The starting design was a helical minibinder of 78 residues that rested its second and fourth helices against a loop-rich surface of a cysteine hydrolase from Eubacteriales. All structures and outcomes described here were predicted by computation, and real binding may differ.

Target sequence: MNRKEIIMERFTNQDQVIENSQTVLWELMEQLNRLPTLSLADLKKEETALAIVDVVNGFAKEGLLSSPRIQGIISPIAEMLEKFKEKDMTVVAFADSHTSDSVELKNYVQHCIAGTYESEIVEEIQQIGGYTNFPKNSTNGFLEEDFQQWYAQHENIKNWIVTGDCTDICILNFALTLKNDYNRKNKESRVIVPLHIVETYHSKGHDADFMNLASAMIMLNQGIELVRSVQ

Starting design: MSFEEILALLASDDPDEVYDGMRNILRYLRDPDNGLTRAMLEQFYAALERAYERFEDNPQMNHVAYNFEEYVEARMAQ

Predicted structure:
């Protein structure tokens, strides 16, 4: 027996793996179809923040990492932002903004370079305003020093509505890190992801629907609250 | 950039040139008045498939959003 056969032994029953995966995905989709609608009125406005993650031109409008799927979440996010602004509620935004020497670009094609059109928040969101923007040089905006300083000044926030893209990357990283930061401090929190206003791109080897479903399952299993929509 | 120049970039052994070719396809698709034909689209698609095969082990290439058909569909709806 050669080493390749031994290394592949974990996945030697591919038919069973595929059959089990179909069952898991089917049951997950049925669970997601039963998700509730969240009323924003049920959250204390002084304890609630909206995060708008990476709704930037480089993912929504043009560039090699852009997708019409991401363009499609701009309008419902803008509606949410208007509601938060009308109620004088807290909003943060994260915008991918890489330096030319960013090591992340070894894994991703060059995109969202600081000072370029791709790194700008889309015009539809900019025109509304009412958010604090945090440029980020990684897939996890929680780690940015300016956000950490802001976050330390907003200990009243206990409820987070996390929106934007990509569901399986920047959304997942931020939501899980944020939840774990509350958990490690033994503080109650609600980290909420409305499925209608998160999205990811589709490409060869990255099926958008599959990645959205996989991310939803990971988030549910780790105490992130998923909702159908927010009213 | 011309159609022929884009095809030459997509055929390059330099992945950065291939990426430039891909960016120019997307810009081409967003311009409704550029005279893009079905035959040109088929040539772009064939060149993209060859590029993906040529660079399948390149991690940057694995993350490139391949939404060419979605942009074509959006353009045809105009």
């Amino acid at each position: 027996m050669n080493r390749k056969e031994i290394i592949m032994e974990r996945f030697t029953n591919q038919d069973q793996v595929i059959e089990n995966s179909q069952t898991v995905l089917w049951e997950l989709m049925e669970q997601l179809n039963r998700l509730p609608t969240l009323s924003l009125a049920d959250l204390k406005k002084e304890e609630t923040a909206l995060a708008i993650v990476d709704v930037v031109n480089g993912f929504a409008k043009e560039g090699l990492l852009s997708s019409p799927r991401i363009q499609g979440i701009i309008s419902p996010i803008a509606e949410m932002l208007e509601k938060f602004k009308e109620k004088d509620m807290t909003v943060v935004a994260f915008a991918d903004s890489h330096t030319s020497d960013s090591v992340e670009l070894k894994n991703y094609v060059q995109h969202c370079i600081a000072g370029t059109y791709e790194s700008e928040i889309v015009e539809e969101i900019q025109q509304i305003g009412g958010y604090t923007n945090f440029p980020k040089n990684s897939t996890n905006g929680f780690l940015e020093e300016d956000f950490q300083q802001w976050y330390a000044q907003h200990e009243n926030i206990k409820n987070w509505i996390v929106t934007g893209d990509c569901t399986d990357i920047c959304i997942l990283n931020f939501a899980l890190t944020l939840k774990n930061d509350y958990n490690r401090k033994n503080k109650e929190s609600r980290v909420i992801v409305p499925l209608h206003i998160v999205e990811t791109y589709h490409s060869k080897g990255h099926d958008a629907d599959f990645m959205n479903l996989a991310s939803a399952m990971i988030m549910l299993n780790q105490g992130i609250e998923l909702v159908r929509s927010v009213q | 950039m011309s159609f022929e120049e884009i095809l030459a970039l997509l055929a390059s052994d330099d992945p950065d040139e291939v990426y430039d070719g891909m960016r120019n396809i997307l810009r081409y698709l967003r311009d409704p008045d550029n005279g893009l034909t079905r035959a040109m689209l088929e040539q772009f698609y064939a060149a993209l498939e060859r590029a993906y095969e040529r660079f399948e082990d390149n991690p940057q290439m694995n993350h490139v959003a391949y939404n060419f058909e979605e942009y074509v569909e959006a353009r045809m709806a105009q």

The binder's Tyr19, Arg23, Leu26 and Val64 surrounded target Leu64, with Tyr19 and Val64 also reaching target Val109, while Arg30 formed a salt bridge with target Glu62. Along the binder's fourth helix, Gln60 and His63 met the target stretch from Leu105 to Val109, and Glu70 and Tyr71 lay against target Pro68.

The first variant gave the binder arginine in place of Tyr19, tyrosine in place of Arg23 and leucine in place of Glu49. Its predicted effect was to reduce binding relative to the starting design. Tyr19 and Arg23 had both covered target Leu64, whereas Glu49 only grazed target Lys204. The variant could not be placed reliably, so disruption around that leucine was only a possible cause.

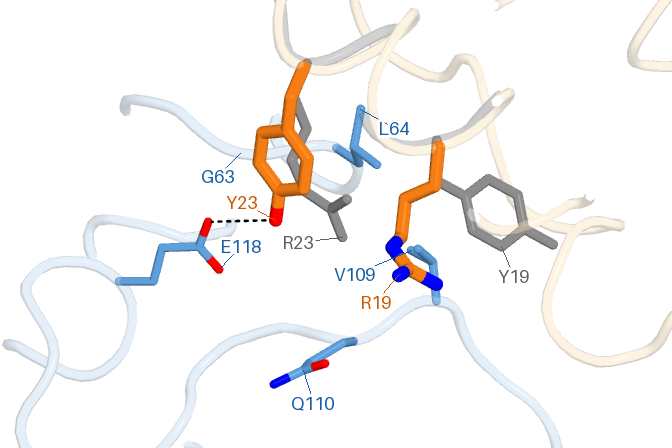
Tyrosine in place of Arg23 and arginine in place of Tyr19 near target Leu64, Val109 and Gln110, with old side chains gray, new ones orange and target residues blue. These views use one predicted model apiece and draw its polar contacts as dashes; some don't hold up in repeat predictions, and the text doesn't count them.

With arginine in place of Val64, glutamine in place of Glu70 and arginine in place of Tyr71, modelled binding fell below that of the starting design. The original residues had touched target Leu64, Val109 and Pro68, and no dependable pose emerged for their replacements. Charged arginines may have suited these nonpolar surfaces poorly.

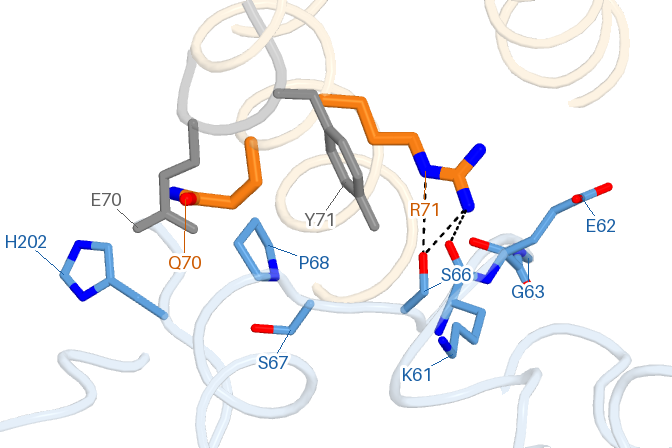
Arginine in place of Tyr71 and glutamine in place of Glu70, near target Ser66 and Pro68.

Glutamine in place of Arg23, valine in place of Tyr52 and aspartate in place of Val64 amounted to a predicted setback. Arg23 had hydrogen-bonded to the backbone of target Gln110, and Tyr52 had brushed target Lys204. The new contacts were uncertain, but burying a carboxylate beside target Leu64 and Val109 would plausibly be costly.

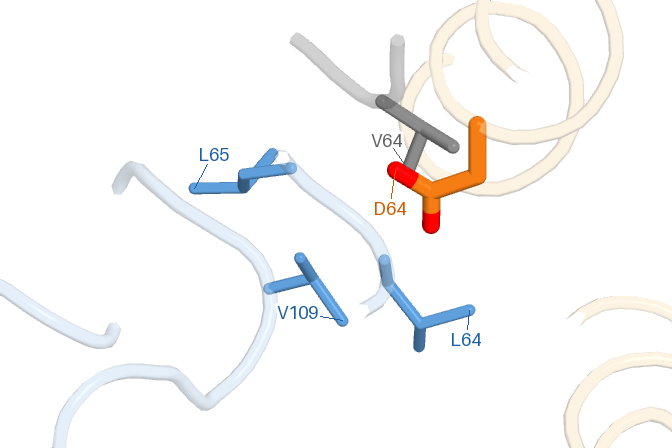
Aspartate in place of Val64, near target Leu64, Leu65 and Val109.

Carrying tyrosine in place of Arg30, the binder was expected to hold the target more weakly than the starting design did. Tyrosine lacks the charge that paired arginine with target Glu62, a likely reason, although the variant's position was unresolved.

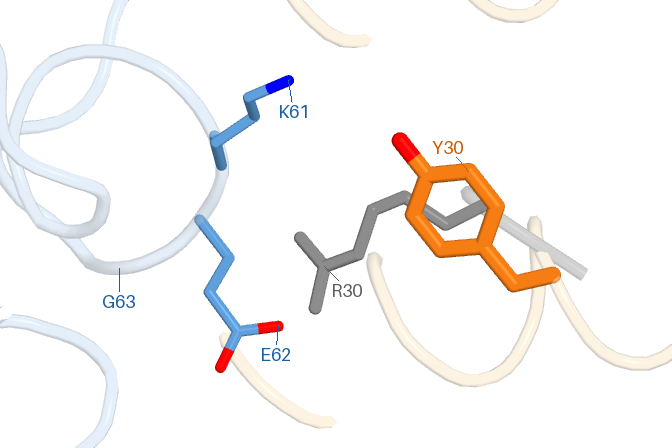
Tyrosine in place of Arg30, laid onto the earlier pose beside target Lys61 and Glu62.

Glycine in place of Gln60 did essentially nothing to predicted binding, and the starting design was retained. Glutamine had hydrogen-bonded to the backbone of target Leu105 and leaned on target Tyr108 and Val109, while glycine scarcely reached the valine. The binder shifted, and new links from Arg27 to target Glu62 and from Tyr52 to target Lys204 may have compensated.

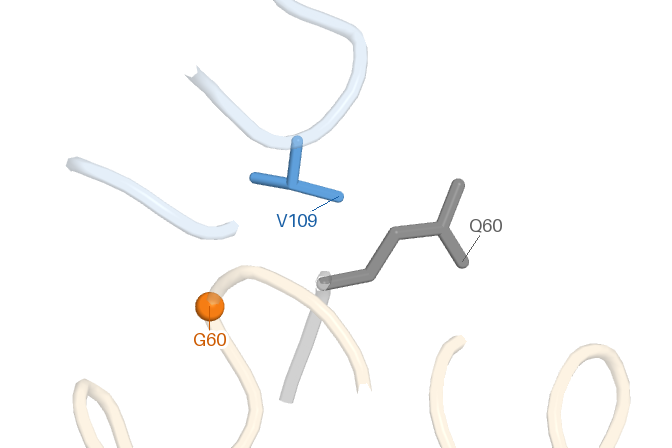
Glycine in place of Gln60 near target Val109, with the old binder laid onto the new pose.

With alanine in place of Tyr71, computed binding was enhanced, making this the best design so far. Tyrosine had hydrogen-bonded to target Ser66 and rested on target Pro68, whereas alanine made no lasting contact. The gain may have come from a shift in pose that brought the binder's Asp16, Tyr19 and Arg23 into new contacts with target Gln110.

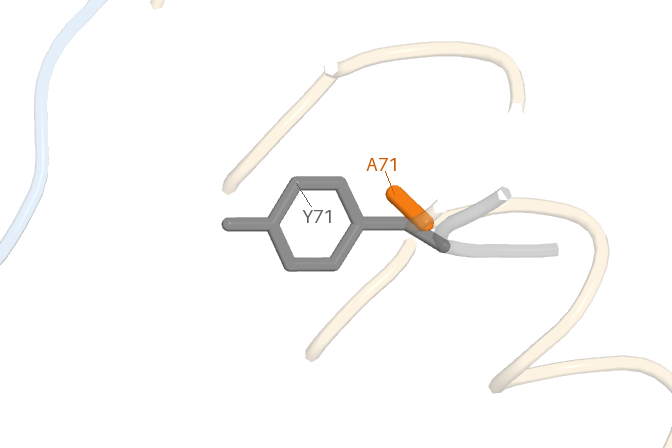
Alanine in place of Tyr71, with the old binder laid onto the new pose.

On that background, alanine in place of Met22, leucine in place of Arg23 and lysine in place of Gln60 were a large predicted setback. Met22 and Arg23 had touched target Leu64, Arg23 had also made polar bonds to target Gln110 and Glu118, and Gln60 had lain against target Leu65, Tyr108 and Val109. Without a trustworthy pose, the loss could not be traced to any one mutation.

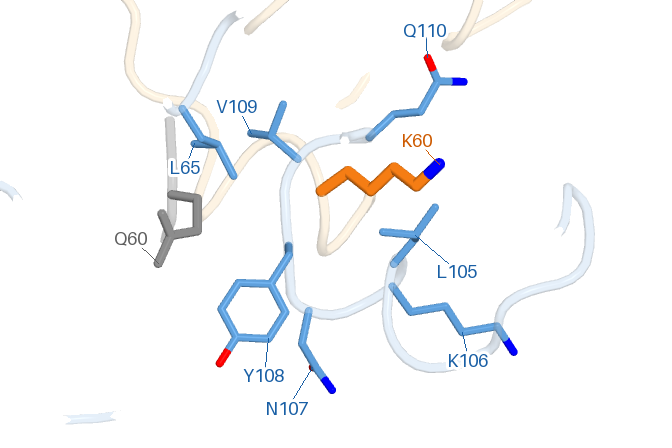
Lysine in place of Gln60, laid onto the earlier pose near target Tyr108 and Val109.

Carrying glutamine in place of Leu26, asparagine in place of Arg27 and methionine in place of His63, the binder formed a far weaker modelled interaction than the best design so far. Its placement was uncertain. Asparagine could not preserve Arg27's salt bridge with target Glu62, and His63 had nestled against target Leu65 and Tyr201 while hydrogen-bonding to the backbone of target Ser66, so either change may have mattered.

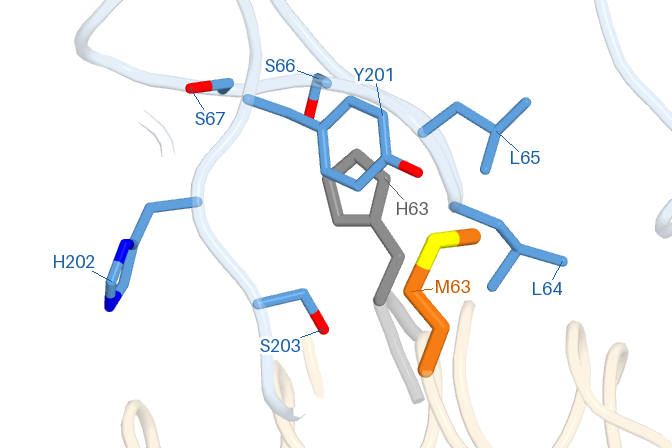
Methionine in place of His63, near target Leu65, Ser66 and Tyr201.

Asparagine in place of Tyr19 and leucine in place of Tyr66 sharply reduced predicted binding. Tyr19 had covered target Leu64, Val109 and Gln110, and Tyr66 had covered target His202 and Ser203. No reliable arrangement emerged, perhaps because the smaller side chains could not replace those broad aromatic faces.

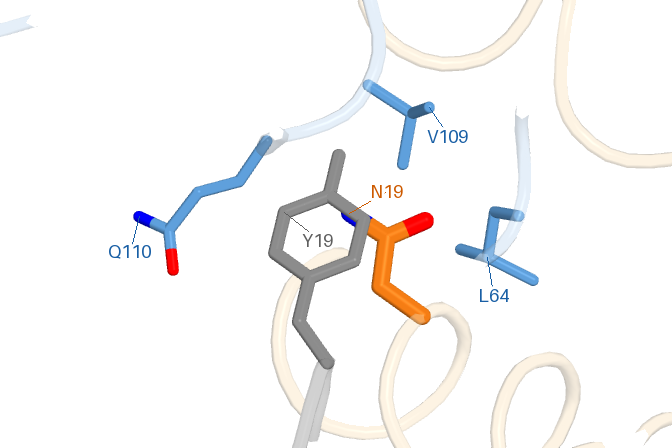
Asparagine in place of Tyr19, near target Leu64, Val109 and Gln110.

With methionine in place of Glu69 and tryptophan in place of Ala71, expected binding was enhanced, and both were carried forward. Position 69 made no persistent contact before or after. In a shifted pose, tryptophan spread over the target's Ala60, Ser66, Ser67, Pro68 and Gln71, hydrogen-bonding to both backbone and side chain of target Ser66. A large ring with a hydrogen-bond donor seemed suited to this partly polar patch, though the variant did not separate the two mutations.

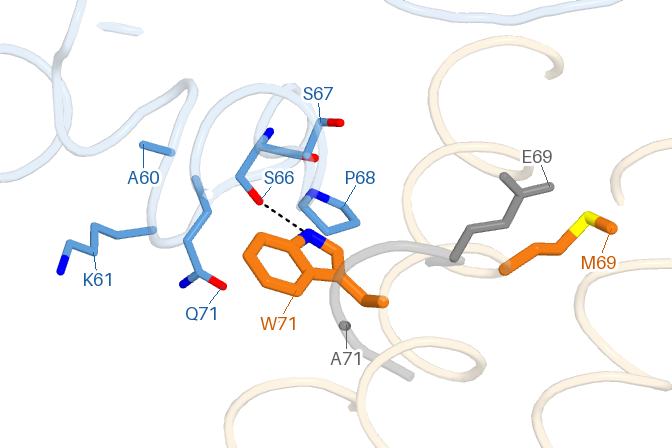
Tryptophan in place of Ala71 and methionine in place of Glu69, with target Ser66 and Pro68 and the old binder laid onto the new pose.

Alanine in place of Met22, lysine in place of Gln60 and alanine in place of Met61 made a predicted improvement and were all kept. Position 22 still only skimmed target Leu64, and position 61 still had no steady partner. Lysine retained glutamine's hydrogen bond to the backbone of target Lys106 and its contacts with target Tyr108 and Val109, and added target Asn107. Its longer reach may have helped, as may a new hydrogen bond from binder Asn67 to the backbone of target Leu64.

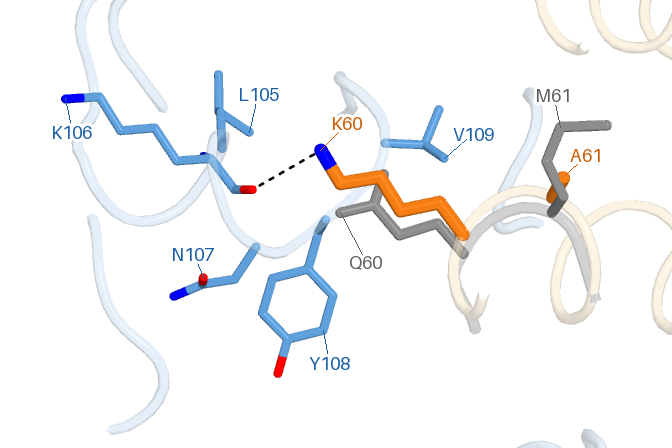
Lysine in place of Gln60 and alanine in place of Met61, with target Lys106, Asn107 and Tyr108.

Carrying arginine in place of Lys60, tyrosine in place of Phe68 and glutamine in place of Trp71, the binder was computed to interact far more weakly than the best design so far. Arginine reproduced lysine's contacts, and tyrosine stayed on target Leu64 while adding a hydrogen bond to the backbone of target Gly63. Glutamine reached only target Ser66 and Pro68, suggesting that a hydrogen bond could not make up for the lost ring.

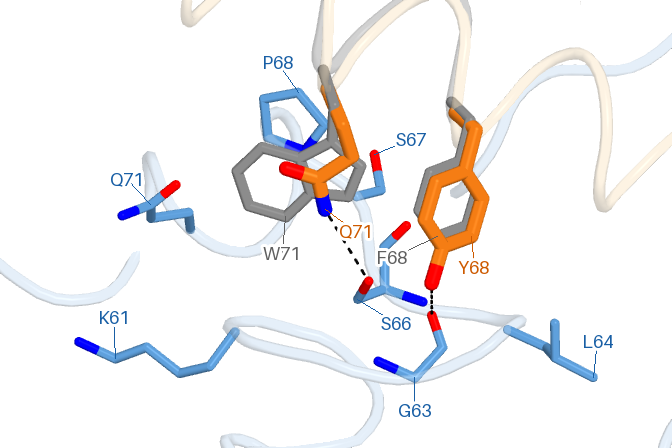
Glutamine in place of Trp71 and tyrosine in place of Phe68, near target Gly63, Ser66 and Pro68.

Serine in place of Trp71 greatly reduced modelled binding. Of the patch that tryptophan had covered, serine only grazed target Pro68, and the binder's Arg30 and Asn67 lost hydrogen bonds to the target backbone. This single mutation isolated tryptophan's importance, probably as an anchor for the surrounding interface.

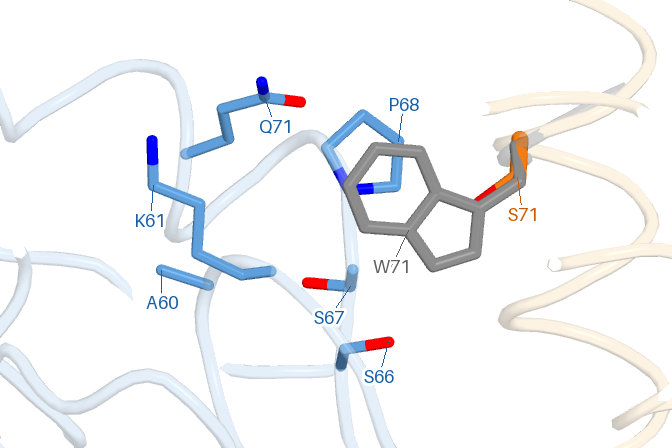
Serine in place of Trp71, with target Ala60, Ser66 and Pro68.

With histidine in place of Leu26, threonine in place of Tyr52 and tryptophan in place of Tyr66, predicted binding was enhanced, giving a new best design so far. Histidine lay against target Glu62 as leucine had, perhaps offering the acid a more compatible polar neighbour. Threonine gave up tyrosine's contact with target Lys204, which binder Asn62 now touched, and tryptophan extended from target His202 onto Ser203. Binder Arg30 also regained its salt bridge with target Glu62. No mutation could be credited alone.

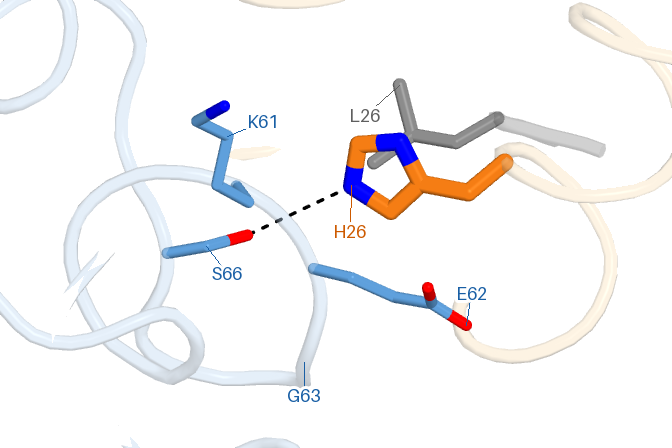
Histidine in place of Leu26, near target Lys61, Glu62 and Gly63.

Leucine in place of Arg23 was a neutral change in the predictions and was not kept. Leucine preserved the contact with target Leu64 and added target Gly63, suggesting that nonpolar packing sufficed here. Its presence in an earlier, much poorer variant may have mattered more because arginine then also bonded to target Gln110 and Glu118.

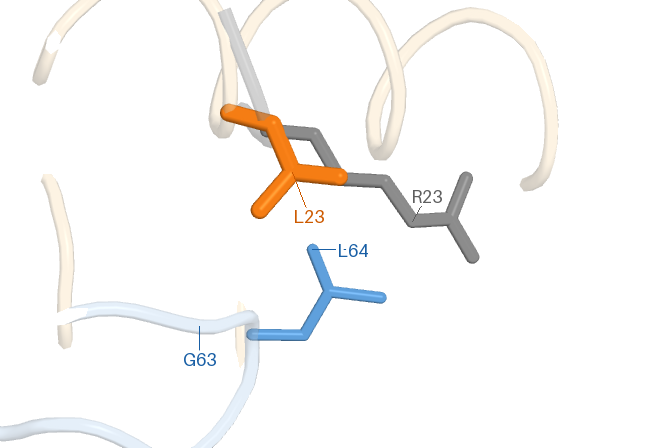
Leucine in place of Arg23, beside target Gly63 and Leu64.

The best design overall carried Ala22, His26, Thr52, Lys60, Ala61, Trp66, Met69 and Trp71. It was predicted to bind far better than the starting design, with a confidently modelled interface.

Final design: MSFEEILALLASDDPDEVYDGARNIHRYLRDPDNGLTRAMLEQFYAALERATERFEDNPKANHVAWNFMEWVEARMAQ

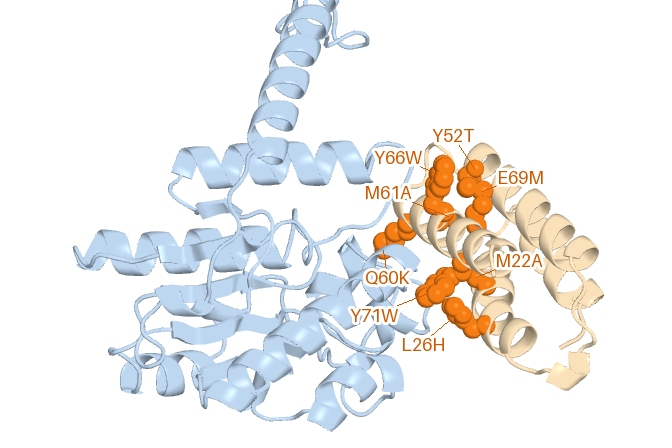
The final complex, with the target pale blue, the binder pale orange and side chains that differ from the start as orange spheres.

The predictions favored, most clearly, tryptophan at binder position 71, lying across target Ser66 to Pro68 and hydrogen-bonding to Ser66. They also favored nonpolar cover for target Leu64 from the binder's Tyr19, Val64 and Phe68, with arginine or leucine at 23, and a positive Arg30 beside His26 facing target Glu62. With less certainty, since these changed in groups, they favored lysine at 60 along target Lys106 to Val109, histidine at 63 against target Leu65 and Tyr201, and a large aromatic at 66 over target His202 and Ser203. They argued against exchanging Trp71 for a smaller polar residue or Arg30 for tyrosine and, more tentatively, against charged or small polar side chains at binder positions 19 and 64.